Researcher: The target is a GYD domain superfamily protein: MGTYVILSTLTDEGRKTIKEKPSRILEVNKELEKMGVKVKEQYALLGPYDFVSIVDAKDNETIMKMSVELGSRGSVQLLTLAGLPVADFVKKIK

The starting antibody Fv is: VH: EVQLVESGGGLVQPGGSLRLSCEASEINSKNTYSNWVRQAPGKGLEWVSIILSFGYTDYADSVKGRFTISRDNSKNTMYLQMNSLRAEDTAVYYCARRPYPTGFQFWGQGTLVTVSS VL: QSVLTQPPSVSAAPGQKVTISCSGSSSNTGVLLISWYQQLPGTAPKLLIYDDDKRPSGIPDRFSGSKSGTSATLGITGLQTGDEADYYCGTLFTDDDGGVFGGGTKLTVL

Modelled complex:
């Protein structure tokens, strides 16, 4: 199990979708869960990214497969960061 | 237009096993999910199982641990392996495909599974 | 096992309008985009509405969908005897299942 931070940028097609049906975001989150990517926290953002999502997944391969699937829709571009909860990081460093 | 044809239904005793097949006329389109949906006689529709891109699967709680969905992309065929069958599994079983972003747009004609002593 | 509730039956005369309701859970995570299906006797279901209010190609505009909060409605105007069928609302994903259907509504055209 790993923790990942995903920064998302909507494409023009993605913005059209969100304008028309914003609840699509919630449907996609449920779909990700079926792919093994559990969304723990999610925020809409101002600035160079449109969303940040904190997710848990089994491994890098799971995240890569999800990224190919979502990217192939042409709605979003993802920047993914592998991470560790700070409490766990502190334990590891000691 | 996708054509879906189910097969493999029949009469089986409780505790038995059966394997359903769903053959498609076209190879999977981008972002299309394959599903099994069942309907007991005189009852409503019940979602059973899904297979997502890259082989991820999920099941209704009522069939978890007993049913296994799989596919063979070289044959354009999806399968449902049904083990430890119960009387309440008696239903017409449909395969259905959902092309993103629609609902279940493509359906087969259904295959009847009867679980009876 | 469904979190979507439909009336068991509705009826109306030819040429009239009918609505069929579909009520979901109050949980925000349990309310997703709603589709509607028609099932004529002895046939597989047919998609009428997706994304709450969109019609696939080939569905006449006398079928309409709307949603407010956790409640969705299918509207059918200009009823025909050929509209006599079972109607299901559904969503693809829920908290507990990969998809869910309402219990179904039998439409009788009198």
């Amino acid at each position: 199990m790993g923790t990942y931070v995903i920064l998302s940028t909507l494409t023009d097609e993605g913005r059209k979708t969100i304008k028309e049906k914003p609840s699509r975001i919630l449907e996609v989150n449920k779909e990700l869960e079926k792919m093994g990517v559990k969304v723990k926290e999610q925020y809409a953002l101002l600035g160079p990214y449109d969303f940040v999502s904190i997710v848990d997944a089994k491994d890098n391969e799971t995240i890569m497969k999800m990224s190919v699937e979502l990217g192939s829709r042409g709605s979003v571009q993802l920047l993914t960061l592998a991470g560790l909860p700070v409490a766990d990081f502190v334990k590891k460093i000691k | 237009e996708v054509q879906l044809v189910e097969s493999g239904g029949g009469l089986v005793q409780p505790g038995g096993s059966l394997r359903l097949s769903c053959e498609a006329s076209e190879i999977n389109s981008k972002n299309t999910y394959s599903n099994w949906v069942r309907q007991a006689p005189g009852k409503g529709l019940e979602w059973v199982s899904i297979i997502l891109s890259f082989g991820y699967t999920d099941y209704a709680d009522s069939v978890k641990g007993r049913f296994t969905i799989s596919r063979d992309n070289s044959k354009n065929t999806m399968y449902l392996q049904m083990n430890s069958l119960r009387a309440e599994d008696t239903a017409v079983y449909y395969c259905a495909r959902r092309p993103y972003p629609t609902g279940f747009q493509f359906w087969g004609q259904g295959t009847l599974v009867t679980v009876s002593s | 096992q469904s979190v979507l509730t439909q009336p068991p039956s509705v009826s109306a005369a030819p040429g009239q309008k009918v609505t069929i309701s579909c009520s979901g859970s109050s949980s925000n995570t349990g309310v997703l985009l709603i589709s509607w299906y028609q099932q004529l006797p002895g046939t597989a279901p047919k998609l009428l509405i997706y994304d709450d209010d969109k019609r696939p190609s080939g569905i006449p505009d006398r079928f309409s969908g709307s949603k407010s909060g956790t409640s969705a409605t299918l509207g059918i105007t200009g009823l025909q005897t050929g509209d006599e069928a079972d109607y299901y609302c559904g969503t693809l994903f829920t908290d507990d299942d990969g998809g869910v259907f309402g219990g179904g509504t039998k439409l009788t055209v009198l």

Modeller: All structures and changes in binding here are predictions, not measurements.

Researcher: Numbering each chain sequentially, with H: for heavy, L: for light and no prefix for the target, does L:D51Y weaken or strengthen the binder's grip?

Modeller: Weakens it, by prediction. In CDR-L2, L:D51 forms a salt bridge with R24 and a backbone hydrogen bond with K21. Tyrosine gives no reliable pose, but losing the negative charge beside R24 is a plausible cause.

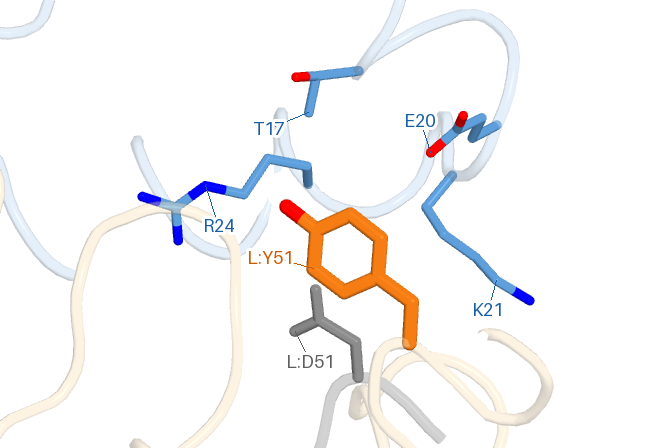
L:D51Y is shown with the old side chain gray, the new one orange, and target residues T17, E20, K21 and R24 blue. Only one of the repeated predictions is pictured each time, with dashes for its possible hydrogen bonds; a bond that most other predictions lack is treated as absent in the text.

Researcher: True or false: with H:Y100I, the binder no longer binds as well as the template, our best design so far.

Modeller: True, it is predicted to bind less well. H:Y100 in CDR-H3 rests against R73. The variant cannot be placed with confidence, though a flat ring may suit arginine's flat charged group better than branched isoleucine does.

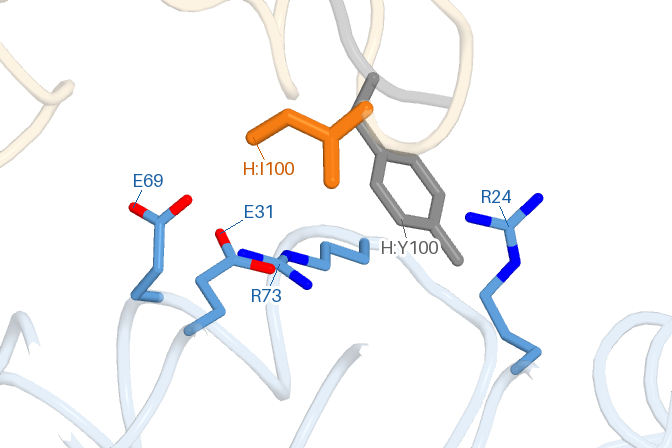
H:Y100I is shown with target residues R24, E31, E69 and R73.

Researcher: Up, down or flat: how does H:L52K with H:Y100G affect binding?

Modeller: Down, as computed. H:L52 in CDR-H2 only grazes K34 and M35. Lysine there could repel K34, while glycine removes the ring that meets R73. The pose is uncertain, and neither mutation can be blamed alone.

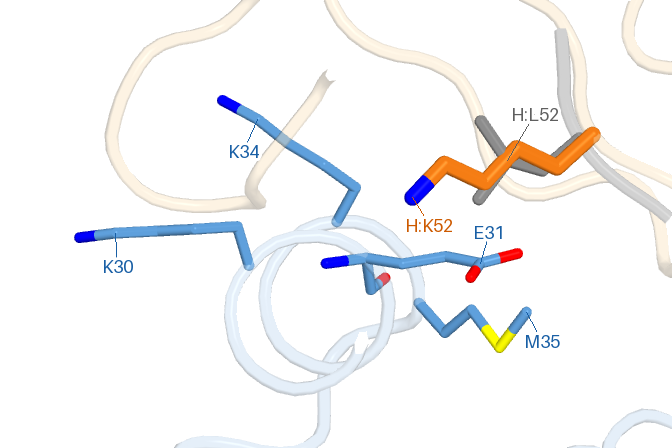
H:L52K is overlaid on the template's pose, with target residues K30, E31, K34 and M35.

Researcher: Quick check on H:F54R with L:G98T: gain, loss or wash?

Modeller: A predicted loss. H:F54 in CDR-H2 lies against K65 and E69, whereas L:G98 in CDR-L3 has no lasting target contact. Arginine may sit poorly beside positive K65, but there is no dependable pose, and the threonine could also matter.

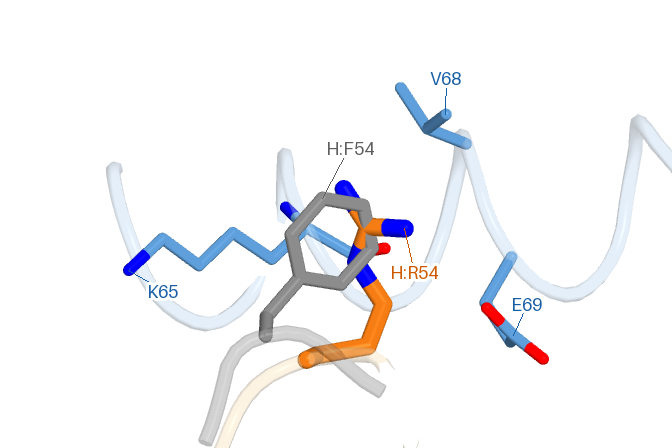
H:F54R is overlaid on the template's pose, with target residues K65, V68 and E69.

Researcher: Does H:Y100F improve affinity?

Modeller: No, predicted affinity drops. Phenylalanine keeps the ring that meets R73, yet its pose is unresolved, so a ring alone seems insufficient. The template's contacts do not explain why the hydroxyl matters.

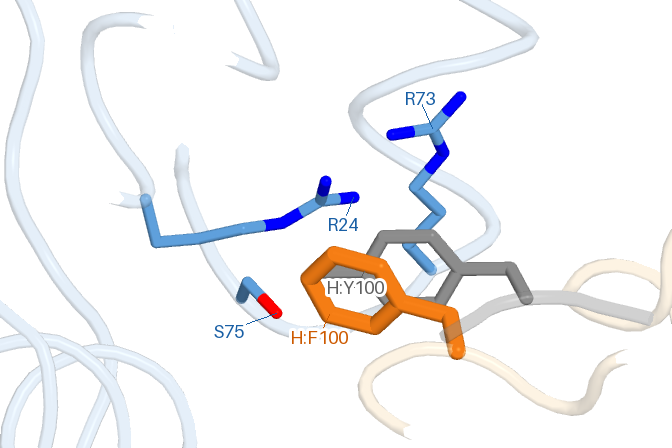
H:Y100F is shown with target residues R24, R73 and S75.

Researcher: Is H:Y33V likely to hurt the interaction?

Modeller: Yes, it is expected to. H:Y33 in CDR-H1 hydrogen-bonds to E31 and R73 and also leans on E31. The variant has no trustworthy pose; valine is probably too short, and its side chain cannot form those bonds.

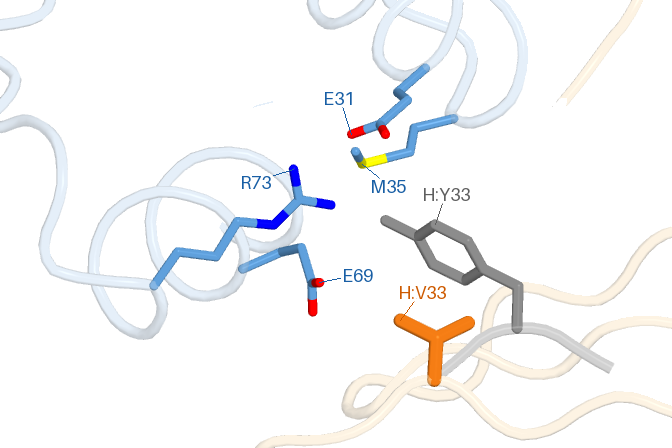
H:Y33V is shown with target residues E31, M35, E69 and R73.

Researcher: Does L:D51I weaken or strengthen the grip?

Modeller: It weakens the modelled grip. Isoleucine, like tyrosine, cannot replace aspartate's salt bridge to R24, and the placement is again uncertain. That such different shapes both lose suggests the charge matters.

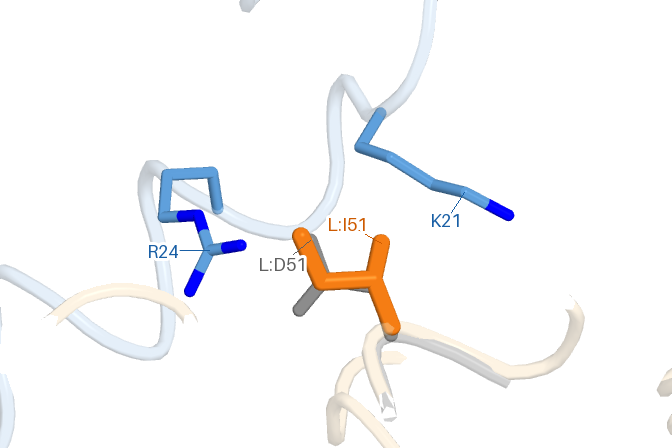
L:D51I is overlaid on the template's pose, with target residues K21 and R24.

Researcher: True or false: with H:N31F, binding falls below the template's.

Modeller: True, according to the prediction. H:N31 in CDR-H1 touches R73 and hydrogen-bonds to it. Phenylalanine may be too bulky here, although no reliable pose shows that. The starting design remains the template.

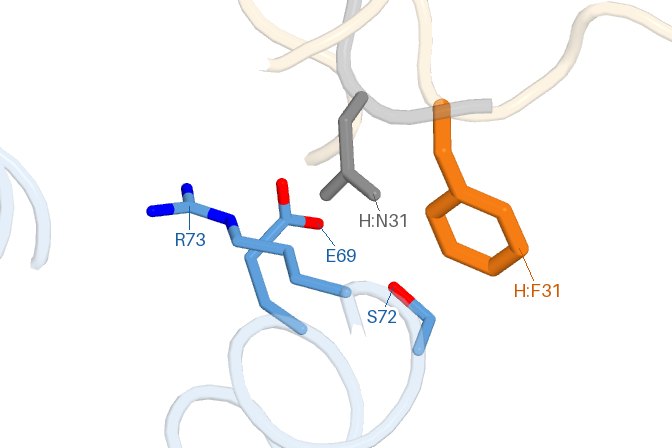
H:N31F is shown with target residues E69, S72 and R73.

Researcher: Up, down or flat for H:Y56F?

Modeller: Predicted binding goes up, and this variant becomes the template. H:Y56 in CDR-H2 sits against M35; phenylalanine keeps that contact and adds K65. Methionine and the hydrocarbon stem of lysine may prefer a less polar ring. Elsewhere, H:Y33 gains a hydrogen bond to E69 and L:L33 meets S23, although L:D51 now lies near the similarly negative E27.

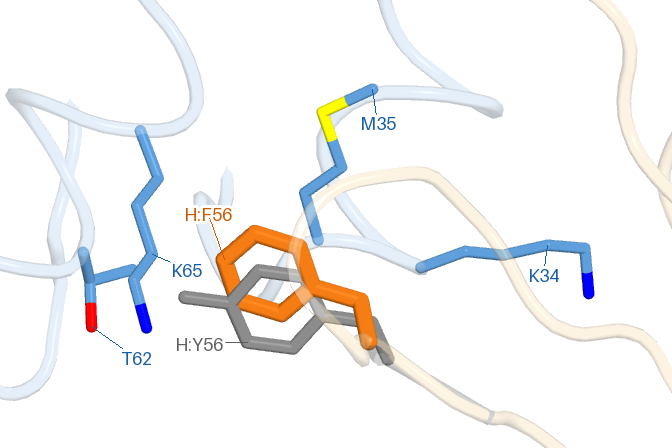
H:Y56F is shown with target residues K34, M35, T62 and K65.

Researcher: H:N31G: gain, loss or wash?

Modeller: A computed gain, so it joins H:Y56F in the template. Beforehand, H:N31 contacts R73 and hydrogen-bonds to both S72 and R73. Glycine merely brushes E69, and H:Y100 loses a contact with R24, so the contacts do not explain the gain. Since phenylalanine fares worse, small size or backbone freedom may count here.

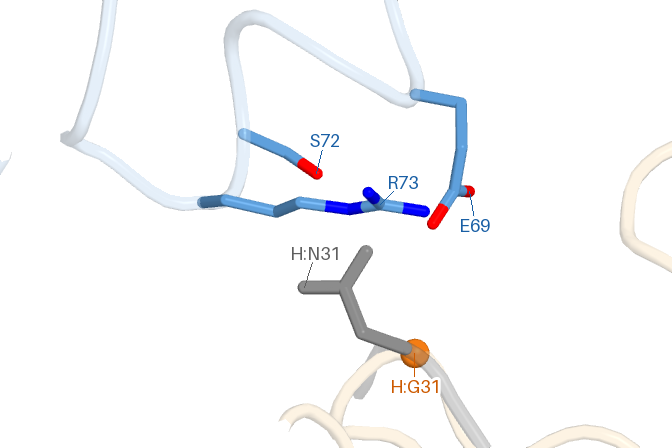
H:N31G is shown with target residues E69, S72 and R73.

Researcher: Does L:F93N improve affinity?

Modeller: No, predicted affinity drops sharply. L:F93 in CDR-L3 lies across E27, E31 and K34, along one face of a helix. Asparagine yields no convincing pose, and is probably too small and polar to cover their hydrocarbon stems.

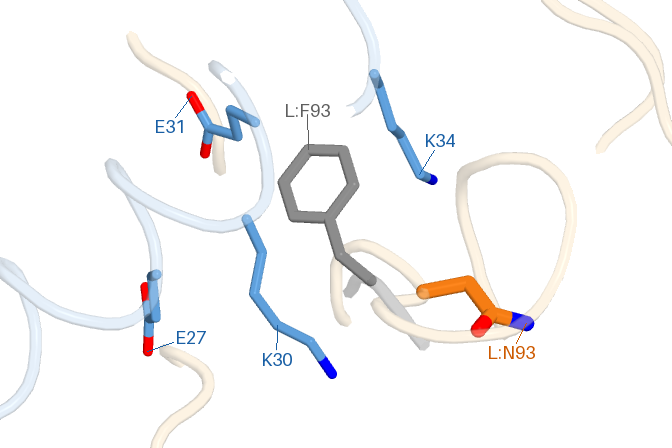
L:F93N is shown with target residues E27, K30, E31 and K34.

Researcher: Is H:F54Y with L:F93R likely to hurt the interaction?

Modeller: Yes, the prediction is far worse. In this template H:F54 contacts K65 and V68, and tyrosine adds a hydroxyl to that ring. Arginine replaces the ring covering E27, E31 and K34 with a flexible, charged chain. The pose is unsettled and the effects cannot be separated, though L:F93N suggests that losing this ring is costly.

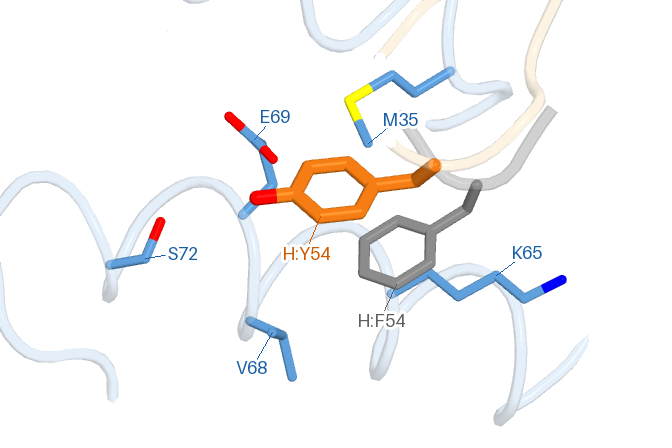
H:F54Y is overlaid on the template's pose, with target residues including K65, V68 and E69.

Researcher: Does H:L52I weaken or strengthen the grip?

Modeller: It greatly weakens the predicted grip. Leucine rests on K34, and isoleucine reaches both K34 and M35, but L:L33 loses its contact with K21 and L:F93 its contact with E27. Branching nearer the backbone may shift how the antibody sits, though these changes hardly explain so large a loss.

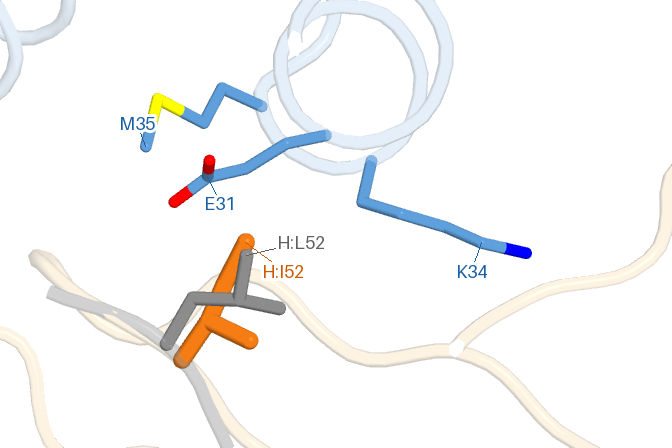
H:L52I is shown with target residues E31, K34 and M35.

Researcher: True or false: with L:V31Q and L:L92K, binding falls below the template's.

Modeller: False; it is predicted to bind far better, and both mutations enter the template. In CDR-L1, glutamine keeps valine's backbone hydrogen bond to S23 and extends to L26. In CDR-L3, lysine keeps leucine's contact with E27 and adds a salt bridge to it, despite positive R24 nearby. Elsewhere, H:F56 reaches T62, L:L32 meets L26, and L:T94 hydrogen-bonds to K34. Longer reach and charge pairing may both help, but neither mutation is tried alone.

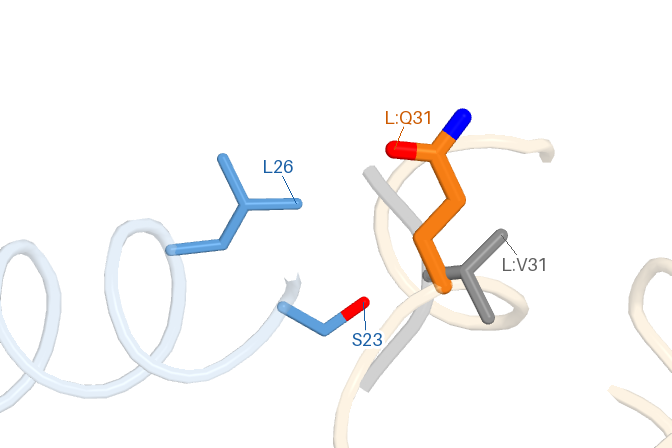
L:V31Q is shown with target residues S23 and L26.

Researcher: Up, down or flat for H:S53A with H:F54G?

Modeller: Far down, as modelled. In CDR-H2, alanine removes the hydroxyl of H:S53, a residue that hydrogen-bonds to E69, and glycine removes the ring against K65 and V68. No clear pose emerges, and either loss, or a looser loop, could be responsible.

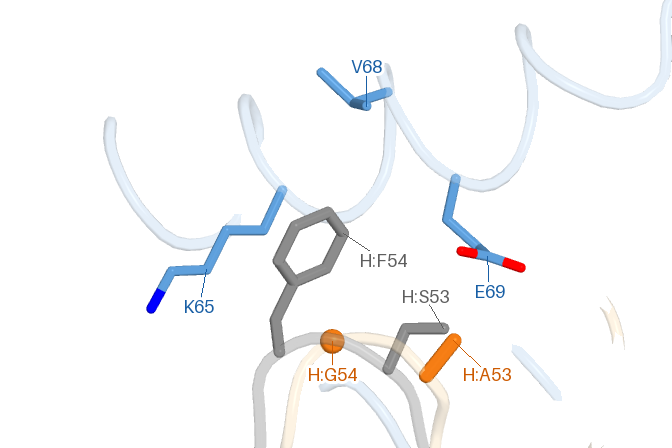
H:S53A and H:F54G are overlaid on the template's pose, with target residues K65, V68 and E69.

Researcher: L:F93D: gain, loss or wash?

Modeller: A large predicted loss. Aspartate gives up the ring spanning E27, E31 and K34, and may repel both glutamates. Its placement is uncertain, but neutral asparagine also fares badly, so the missing ring is probably the shared problem.

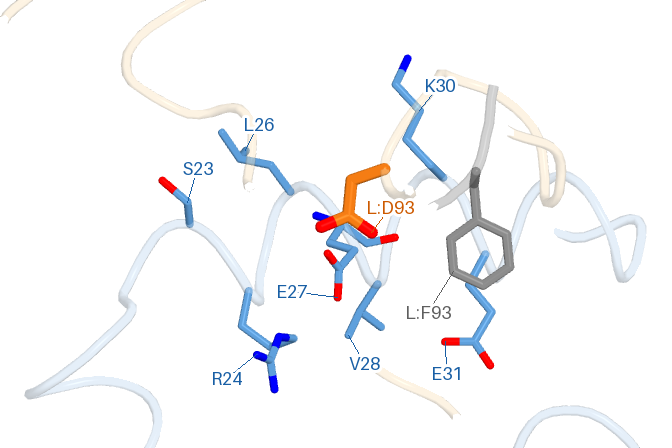
L:F93D is overlaid on the template's pose, with target residues including R24, E27, K30 and E31.

Researcher: Which design is best overall?

Modeller: The one carrying H:N31G, H:Y56F, L:V31Q and L:L92K. It is predicted to bind far better than the start, with a confidently modelled interface: VH: EVQLVESGGGLVQPGGSLRLSCEASEINSKGTYSNWVRQAPGKGLEWVSIILSFGFTDYADSVKGRFTISRDNSKNTMYLQMNSLRAEDTAVYYCARRPYPTGFQFWGQGTLVTVSS VL: QSVLTQPPSVSAAPGQKVTISCSGSSSNTGQLLISWYQQLPGTAPKLLIYDDDKRPSGIPDRFSGSKSGTSATLGITGLQTGDEADYYCGTKFTDDDGGVFGGGTKLTVL

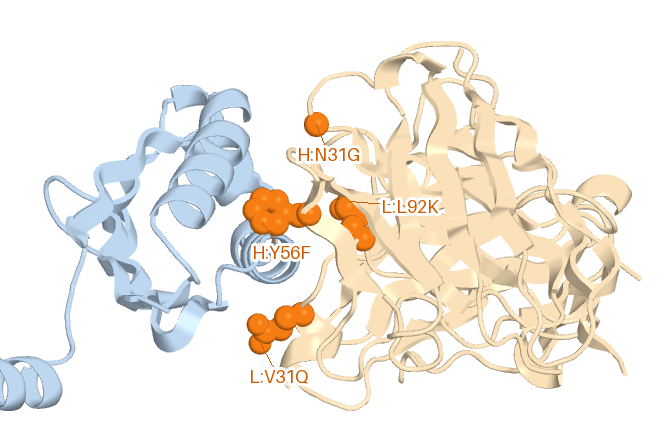
The final complex is shown with the target pale blue, the binder pale orange, and side chains that differ from the start as orange spheres.

Researcher: What does this target want from a binder?

Modeller: The predictions favor aromatic rings laid against its charged helices. That means phenylalanine at L:93 over E27, E31 and K34, at H:56 by M35, T62 and K65, and probably at H:54 by K65 and V68, although that position changes only in paired mutations. Tyrosine is favored at H:33, bonding to E31, E69 and R73, and at H:100 against R73.

Around those rings, they favor aspartate at L:51 for R24, glycine at H:31, and the combination of glutamine at L:31 by L26 with lysine at L:92 by E27. The best design also keeps H:S53 bonded to E69, and salt bridges from H:D58 to K34, L:D53 to K21 and L:K54 to E20.

They argue against small polar residues at L:93, removing the charge at L:51, shortening H:Y33 and putting a bulky ring at H:31. Even conservative swaps need checking site by site: dropping a hydroxyl helps predicted binding at H:56 but hurts it at H:100, and H:52 strongly prefers leucine to isoleucine.